Q: What is the target, and how does the starting design sit on it?

A: The target is a YCII-related domain-containing protein from Bacteroidota, possibly just one domain of it, and the design is a 79-residue minibinder. All structures and binding effects here are model predictions, so experiments might show something different.

Q: The target sequence is: MFFIVRSQDHADKLAVRQEFTADHKAFLAKYTDQILIPGTLFLEEGGAAQGSIWIIKADSKEEVEKICLQDPFRINGLRKSVEIFIWSRVFPDKQVTI

The starting binder is: SARRRRELAELAEIFIEILRRPGANPADVILEYLRRHFSSPRARRDVRYLLKMFEYYAKKYGVRGEELERVRAEMRRLA

Folding the sequences together gives this model.
Amino acid sequence: MFFIVRSQDHADKLAVRQEFTADHKAFLAKYTDQILIPGTLFLEEGGAAQGSIWIIKADSKEEVEKICLQDPFRINGLRKSVEIFIWSRVFPDKQVTI
Amino acid sequence: SARRRRELAELAEIFIEILRRPGANPADVILEYLRRHFSSPRARRDVRYLLKMFEYYAKKYGVRGEELERVRAEMRRLA
């Protein structure tokens, strides 16, 4: 089953992002089998990070919630919001490399 | 069941790993999780086992402090 995790960051917490980037990357590496595509959102090229969208493969929404709980950015208060959606592909047989 | 007990033990270890890390207020994300998933009276048996394993891992990894006590208190309230 596929999920989207959409997060929004607090604009005034950029220091948390800098301080915990290495821990965040280690967390993403730990869950590489579930967090298939982690991505950062920007409003403009070269602008400040706004949050994230992650493409996740997992067996349940509860499994995704347990993973998100362990994000060092969330633990340290960077995330203003974290939303989890079930993601259904319109064309499930189509394959795309990015 | 044995599967459910394994799941709860894994969750307890995750809570302790979160509490071991440096950072402000690591208990807050755990408390939110507990309130969302374990607030039903039907969850009381699961909370008791979760608390048992939480105490085990706290001792195993030497985790102490105010943030741990906040989580313990909430689990006791839910149990």

Which residues meet?

A: From the binder's first helix, Leu11 rests against target Lys66, Ile14 against Gln70, Phe15 against Leu69, and Ile18 against Leu69 and Ile75. From its second helix, Val29 touches target Leu69, Arg74 and Ile75, while Tyr33 covers Glu65, Lys66 and Leu69. Binder Glu32 and Arg36 form salt bridges with target Arg74 and Glu65 respectively, and binder His37 hydrogen-bonds to Glu65. Each mutant is compared with the parent, meaning the best design so far.

Q: What does p.Ala24Lys do in the binder's loop?

A: Predicted binding is essentially unchanged. Alanine only grazes target Ile75 and Asn76, whereas lysine makes a hydrogen bond with Asn76 that involves the backbone. However, binder Tyr33 loses target Lys66, and binder Arg36 nears the similarly positive target Arg74, perhaps offsetting the gain.

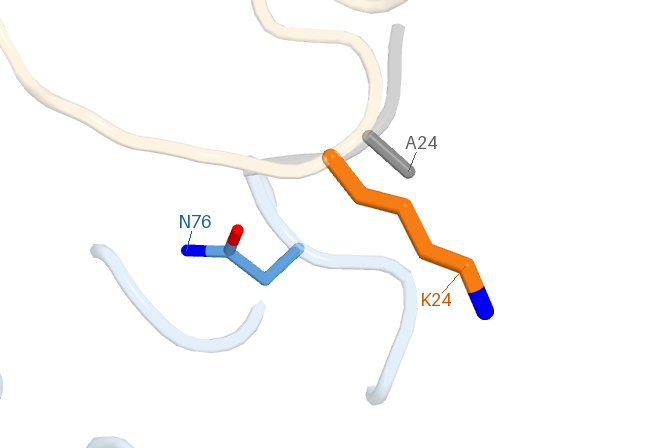
The p.Ala24Lys replacement beside target Asn76, with the old side chain in gray, the new one in orange and target residues in blue. Throughout, dashed lines are the polar contacts of just the one model drawn; the discussion ignores those that don't recur across predictions.

Q: And p.Ala24Ser?

A: It ranks level with the parent. Serine merely brushes target Asn76, so this loop position seems to ask little of its side chain.

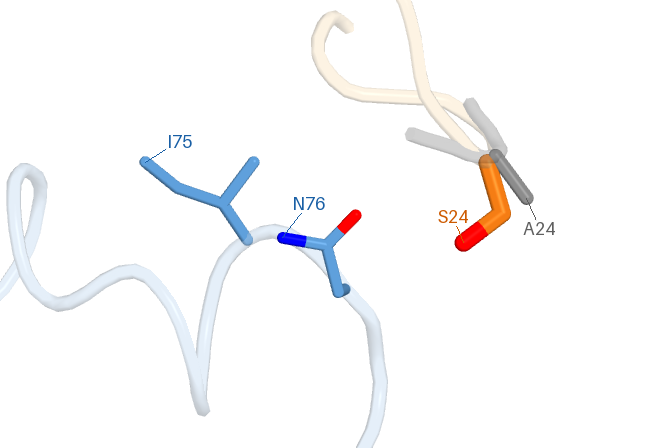
The p.Ala24Ser replacement with target Ile75 and Asn76.

Q: How does p.Leu11Phe fare in the first helix?

A: It is predicted to impair binding. Leucine lies against target Lys66, but the mutant cannot be placed reliably on the target. A rigid aromatic ring may be too bulky here.

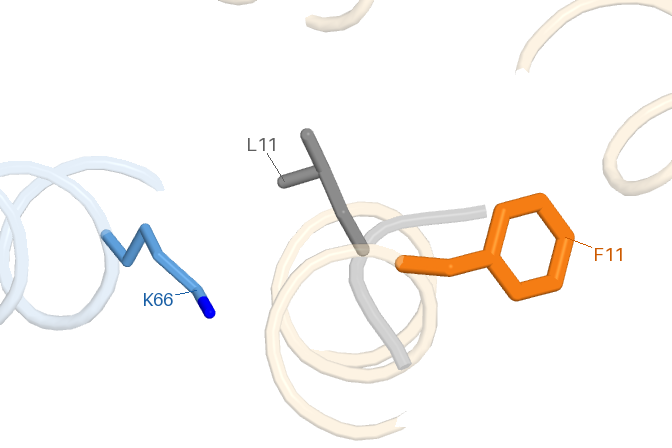
The p.Leu11Phe mutant laid onto the parent's pose, with target Lys66.

Q: What about p.Glu7Asp, in the same helix?

A: The ranking hardly moves. Both acids only skim target Lys66, so shortening the side chain probably gives up little. Binder Tyr33 also leaves Lys66, at no evident cost.

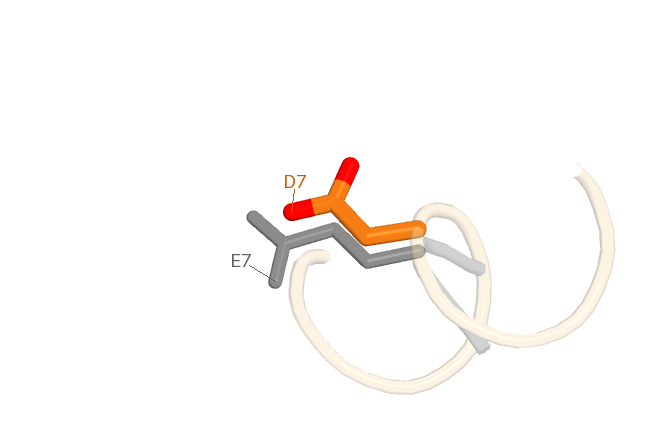
The p.Glu7Asp replacement, with no target residue near enough to draw.

Q: What happens with p.Ile18Leu?

A: The replacement is predicted to be neutral. Leucine keeps isoleucine's contacts with target Leu69 and Ile75 and adds Gln70, while binder Ile14 picks up target Lys66. Either isomer appears able to cover this hydrophobic patch.

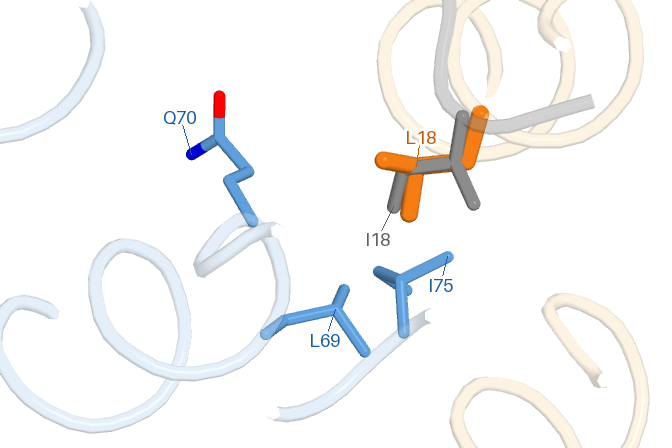
The p.Ile18Leu replacement with target Leu69, Gln70 and Ile75.

Q: And p.Arg4Ile, near the binder's N-terminus?

A: It ranks alongside the parent. Arginine has only a glancing contact with target Glu62, and isoleucine makes no lasting one. The positive charge seems to contribute little in this parent.

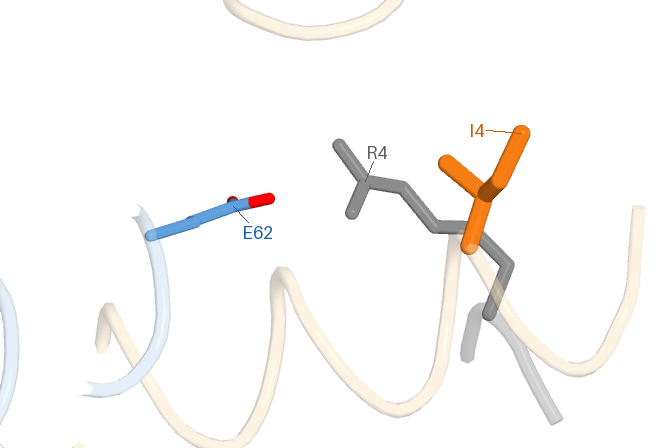
The p.Arg4Ile replacement with target Glu62.

Q: What comes of combining p.Leu11Gln, p.Ile18Tyr and p.Arg21Leu?

A: This mutant ranks far lower. In the parent, Leu11 meets target Lys66, Ile18 meets Leu69 and Ile75, and Arg21 in the loop grazes Pro72. The mutant has no dependable binding arrangement. Added polarity at 11 or bulk at 18 could disturb the hydrophobic face, but the effects cannot be separated.

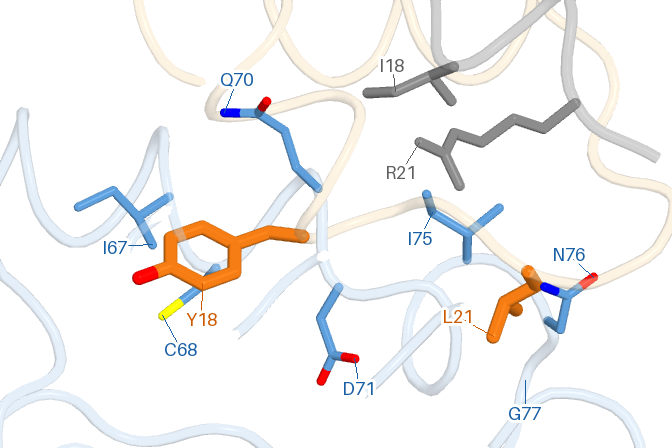
The p.Ile18Tyr and p.Arg21Leu replacements laid onto the parent's pose, with target Ile67, Cys68, Gln70, Asp71, Ile75, Asn76 and Gly77.

Q: What is the effect of p.Ile14Ala?

A: It is predicted to impair binding severely. Isoleucine reaches from the first helix to target Gln70, and with alanine the binder's placement becomes uncertain. A methyl group probably leaves too much of that space empty.

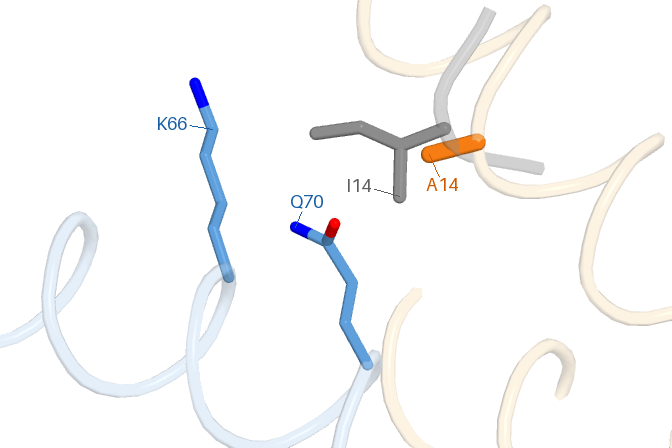
The p.Ile14Ala replacement with target Lys66 and Gln70.

Q: How about p.His37Leu, in the second helix?

A: This is predicted to improve binding, and the mutant becomes the parent. Histidine's hydrogen bond to target Glu65 gives way to leucine nestling against the same residue, and binder Ile14 gains target Lys66. Glutamate has a nonpolar stem, and covering it may be worth more than a hydrogen bond that competes with water.

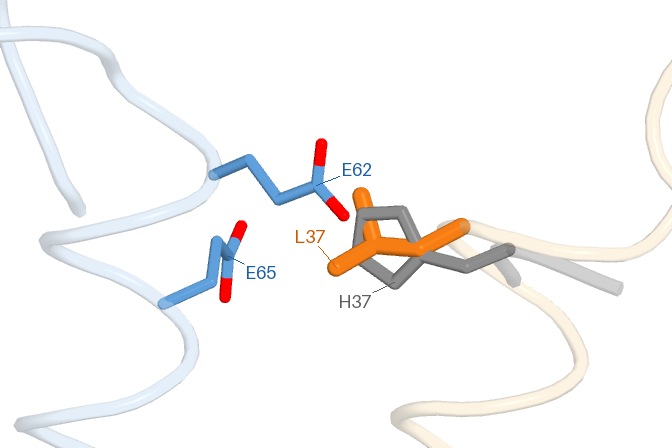
The p.His37Leu replacement with target Glu62 and Glu65.

Q: What does p.Asn25Ala do?

A: It makes no appreciable difference to the ranking. Neither asparagine nor alanine at this loop position holds a consistent contact with the target, and the parent stays.

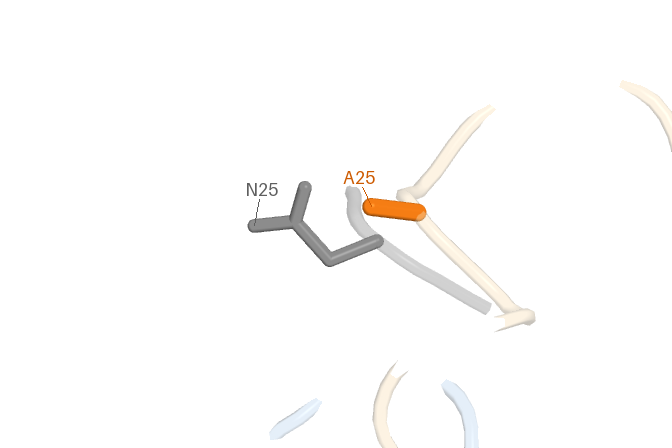
The p.Asn25Ala replacement, with no target residue within drawing range.

Q: And p.Ile18Val?

A: The mutant ranks lower. Valine still touches target Ile75 but loses Leu69. Since isoleucine and leucine both span these residues, valine is probably just too short.

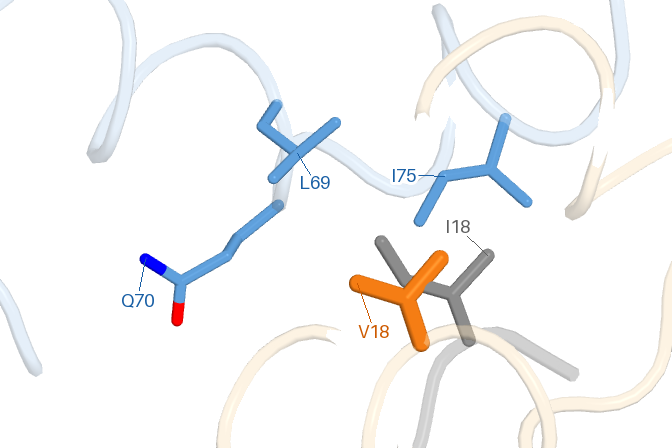
The p.Ile18Val replacement with target Leu69, Gln70 and Ile75.

Q: What about p.Leu11Val?

A: It ranks higher and is carried forward with Leu37. Valine sits against target Lys66 just as leucine does, so the contacts do not explain the gain. Together with the phenylalanine result, it suggests that a compact side chain fits best.

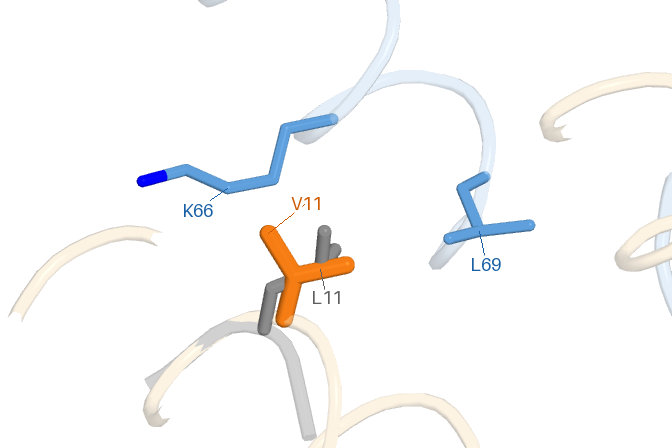
The p.Leu11Val replacement with target Lys66 and Leu69.

Q: How do p.Ile18Val, p.Tyr33Phe and p.Arg36Ser fare together?

A: They are predicted to impair binding greatly. In the parent, Ile18 spans target Leu69 and Ile75, and Tyr33 covers Glu65, Lys66 and Leu69. Binder Arg36, though near positive target Arg74, pairs with Glu65 and hydrogen-bonds to the backbone of Val82. The mutant yields no trustworthy complex. Val18 is unfavorable alone, and losing the tyrosine hydroxyl or the arginine's charge may add to that.

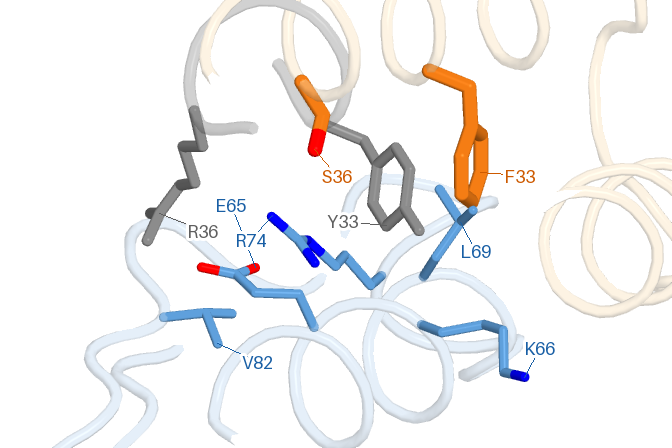
The p.Tyr33Phe and p.Arg36Ser replacements laid onto the parent's pose, with target Glu65, Lys66, Leu69, Arg74 and Val82.

Q: What follows from p.Phe15Tyr?

A: It ranks much lower. Phenylalanine lies against target Leu69, but with tyrosine the binder sits differently and the ring only brushes Ile75. The added hydroxyl may find neither room nor a partner in the original hydrophobic setting.

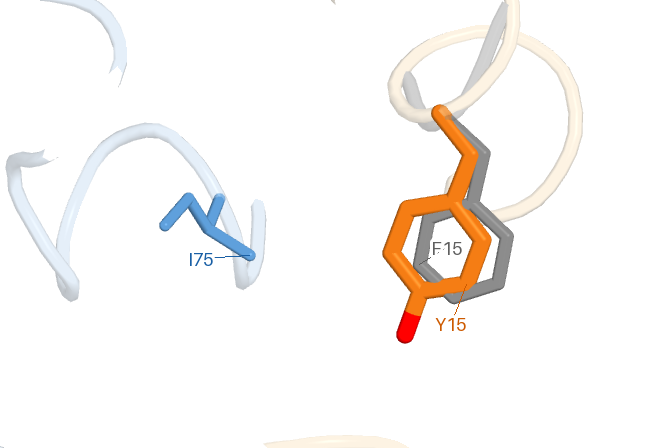
The p.Phe15Tyr replacement with target Ile75, the old binder laid onto the new pose.

Q: What about p.Ile18Val with p.Asn25Ala and p.Pro41Phe?

A: The combination is predicted to impair binding. Val18 again loses target Leu69, Ala25 lacks the slight touch asparagine has on Ile75 in this parent, and binder Val29 also leaves Ile75. Position 41, in the third helix, has no persistent target contact either way. Val18 alone could account for the decline.

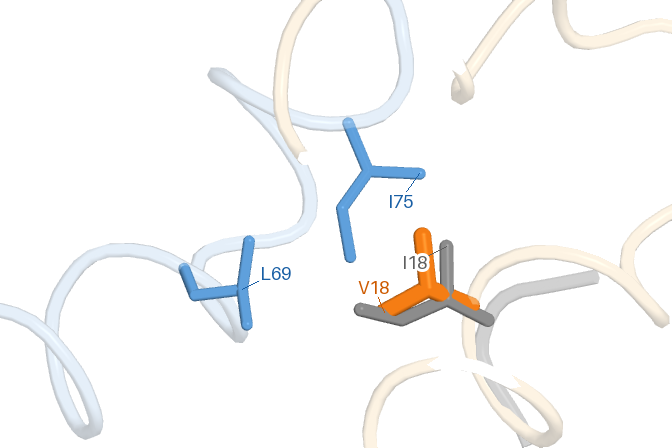
The p.Ile18Val replacement with target Leu69 and Ile75.

Q: And p.Asn25Ala with p.Pro26Ala and p.Val47Ala?

A: This mutant ranks far higher and becomes the parent. Previously Asn25 only grazes target Ile75, and Pro26, at the start of the second helix, has no stable contact. Now both alanines hydrogen-bond through their backbones to the backbone of Ile75, although binder Val29 loses Ile75 and Tyr33 loses Lys66. Position 47, in the third helix, stays out of contact. Proline has no backbone NH, so replacing it plausibly enables this pairing, especially as Ala25 alone is neutral in an earlier parent. Still, neither Ala26 nor Ala47 is tested separately.

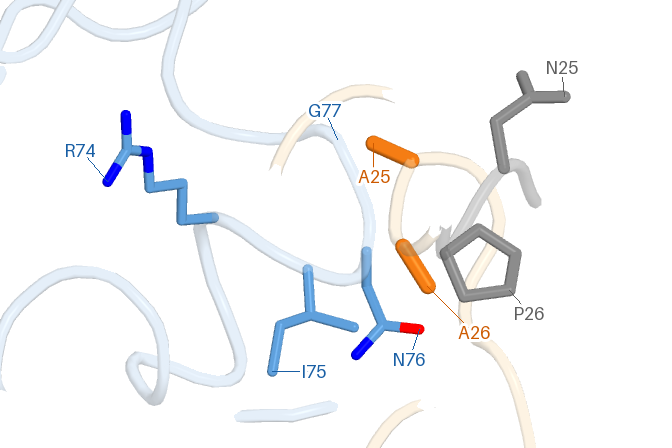
The p.Asn25Ala and p.Pro26Ala replacements with target Arg74, Ile75, Asn76 and Gly77.

Q: What does p.Ile14Tyr do?

A: It is predicted to impair binding sharply. Tyrosine keeps isoleucine's contacts with target Lys66 and Gln70, and binder Leu37 even gains target Glu62, so the contacts leave the drop unexplained. With alanine also unfavorable, the position may need a medium-sized aliphatic shape.

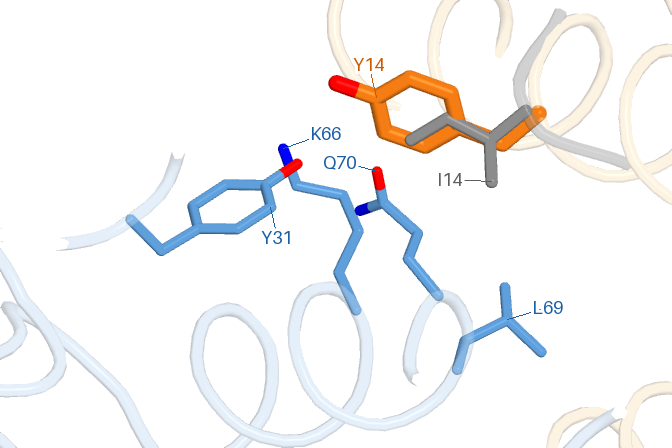
The p.Ile14Tyr replacement with target Tyr31, Lys66, Leu69 and Gln70.

Q: How does the set of p.Glu10Pro, p.Ala24Ser and p.Arg36Ser compare?

A: It ranks far below the parent. Pro10 gives up the salt bridge that Glu10 makes with target Lys66 in this parent, and Ser36 gives up the one with Glu65. Binder Phe15 and Val29 lose target Leu69, and Leu37 loses Glu65. Ser24 goes beyond alanine's light touch, hydrogen-bonding to the backbones of target Ile75 and Asn76, but this apparently cannot compensate. Proline may also distort the first helix, though no single replacement can be blamed.

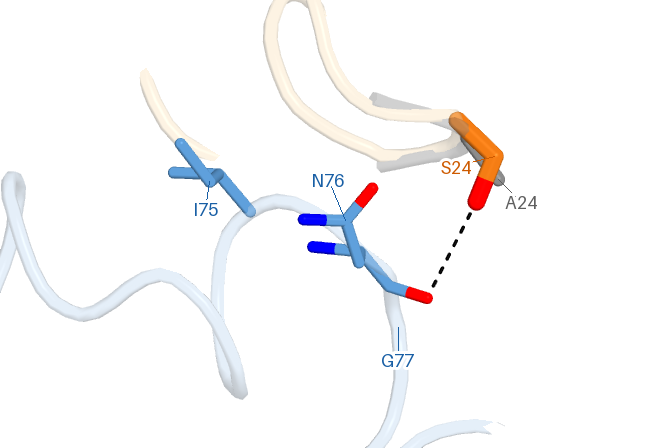
The p.Ala24Ser replacement with target Ile75, Asn76 and Gly77.

Q: And p.Arg36Lys?

A: A large impairment of binding is predicted. Lysine keeps the salt bridge to target Glu65, but sits near positive Arg74 where arginine sits near positive Lys61, and binder Leu37 loses Glu65. Charge alone seems insufficient: arginine's longer reach and broad guanidinium group may hold this region in place.

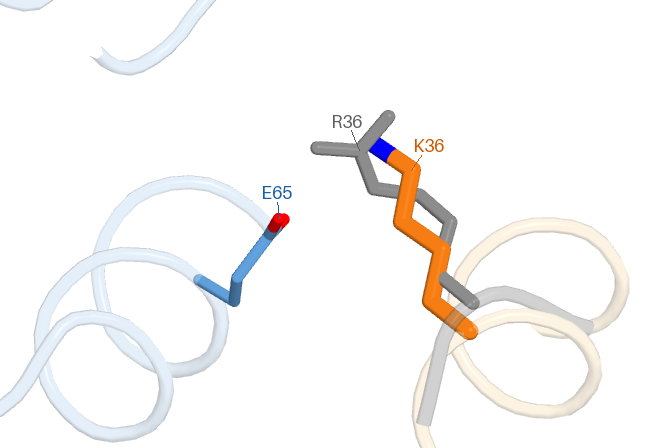
The p.Arg36Lys replacement with target Glu65.

Q: Which design is best overall?

A: It carries p.Leu11Val, p.Asn25Ala, p.Pro26Ala, p.His37Leu and p.Val47Ala. It ranks far higher than the start, and its interface is predicted with confidence.

Its sequence is: SARRRRELAEVAEIFIEILRRPGAAAADVILEYLRRLFSSPRARRDARYLLKMFEYYAKKYGVRGEELERVRAEMRRLA

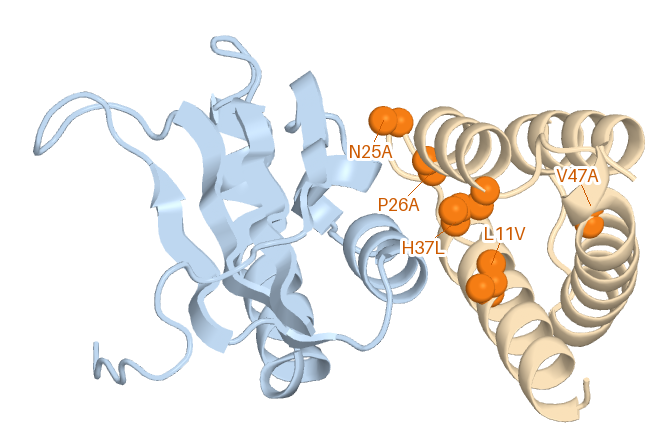
The whole final complex, with the target in pale blue, the binder in pale orange and the side chains that differ from the start as orange spheres.

Q: What does this target want from a binder?

A: The predictions favor closely fitted hydrophobic side chains along the target's surface from Glu65 to Ile75. On the binder's first helix, that means compact valine at 11 against Lys66, isoleucine at 14 against Lys66 and Gln70, phenylalanine at 15 against Leu69, and isoleucine or leucine at 18 spanning Leu69 and Ile75. On the second, they favor leucine at 37 and arginine at 36, both meeting target Glu65. Binder Val29 and Tyr33 complete the cover over Leu69, though neither is varied alone.

They also favor a backbone at binder positions 25 and 26 that can pair with target Ile75, as the alanines do. Salt bridges from binder Arg4, Glu10 and Glu32 to target Glu62, Lys66 and Arg74 line the best design's interface, but their individual value is not established. Binder positions 4, 7 and 24 tolerate the single replacements tried in the starting design.

The predictions argue against phenylalanine at 11, alanine or tyrosine at 14, tyrosine at 15, valine at 18 and lysine at 36, and more tentatively against proline at 10 or 26. At the heart of this interface, even a chemically similar side chain can markedly weaken predicted binding.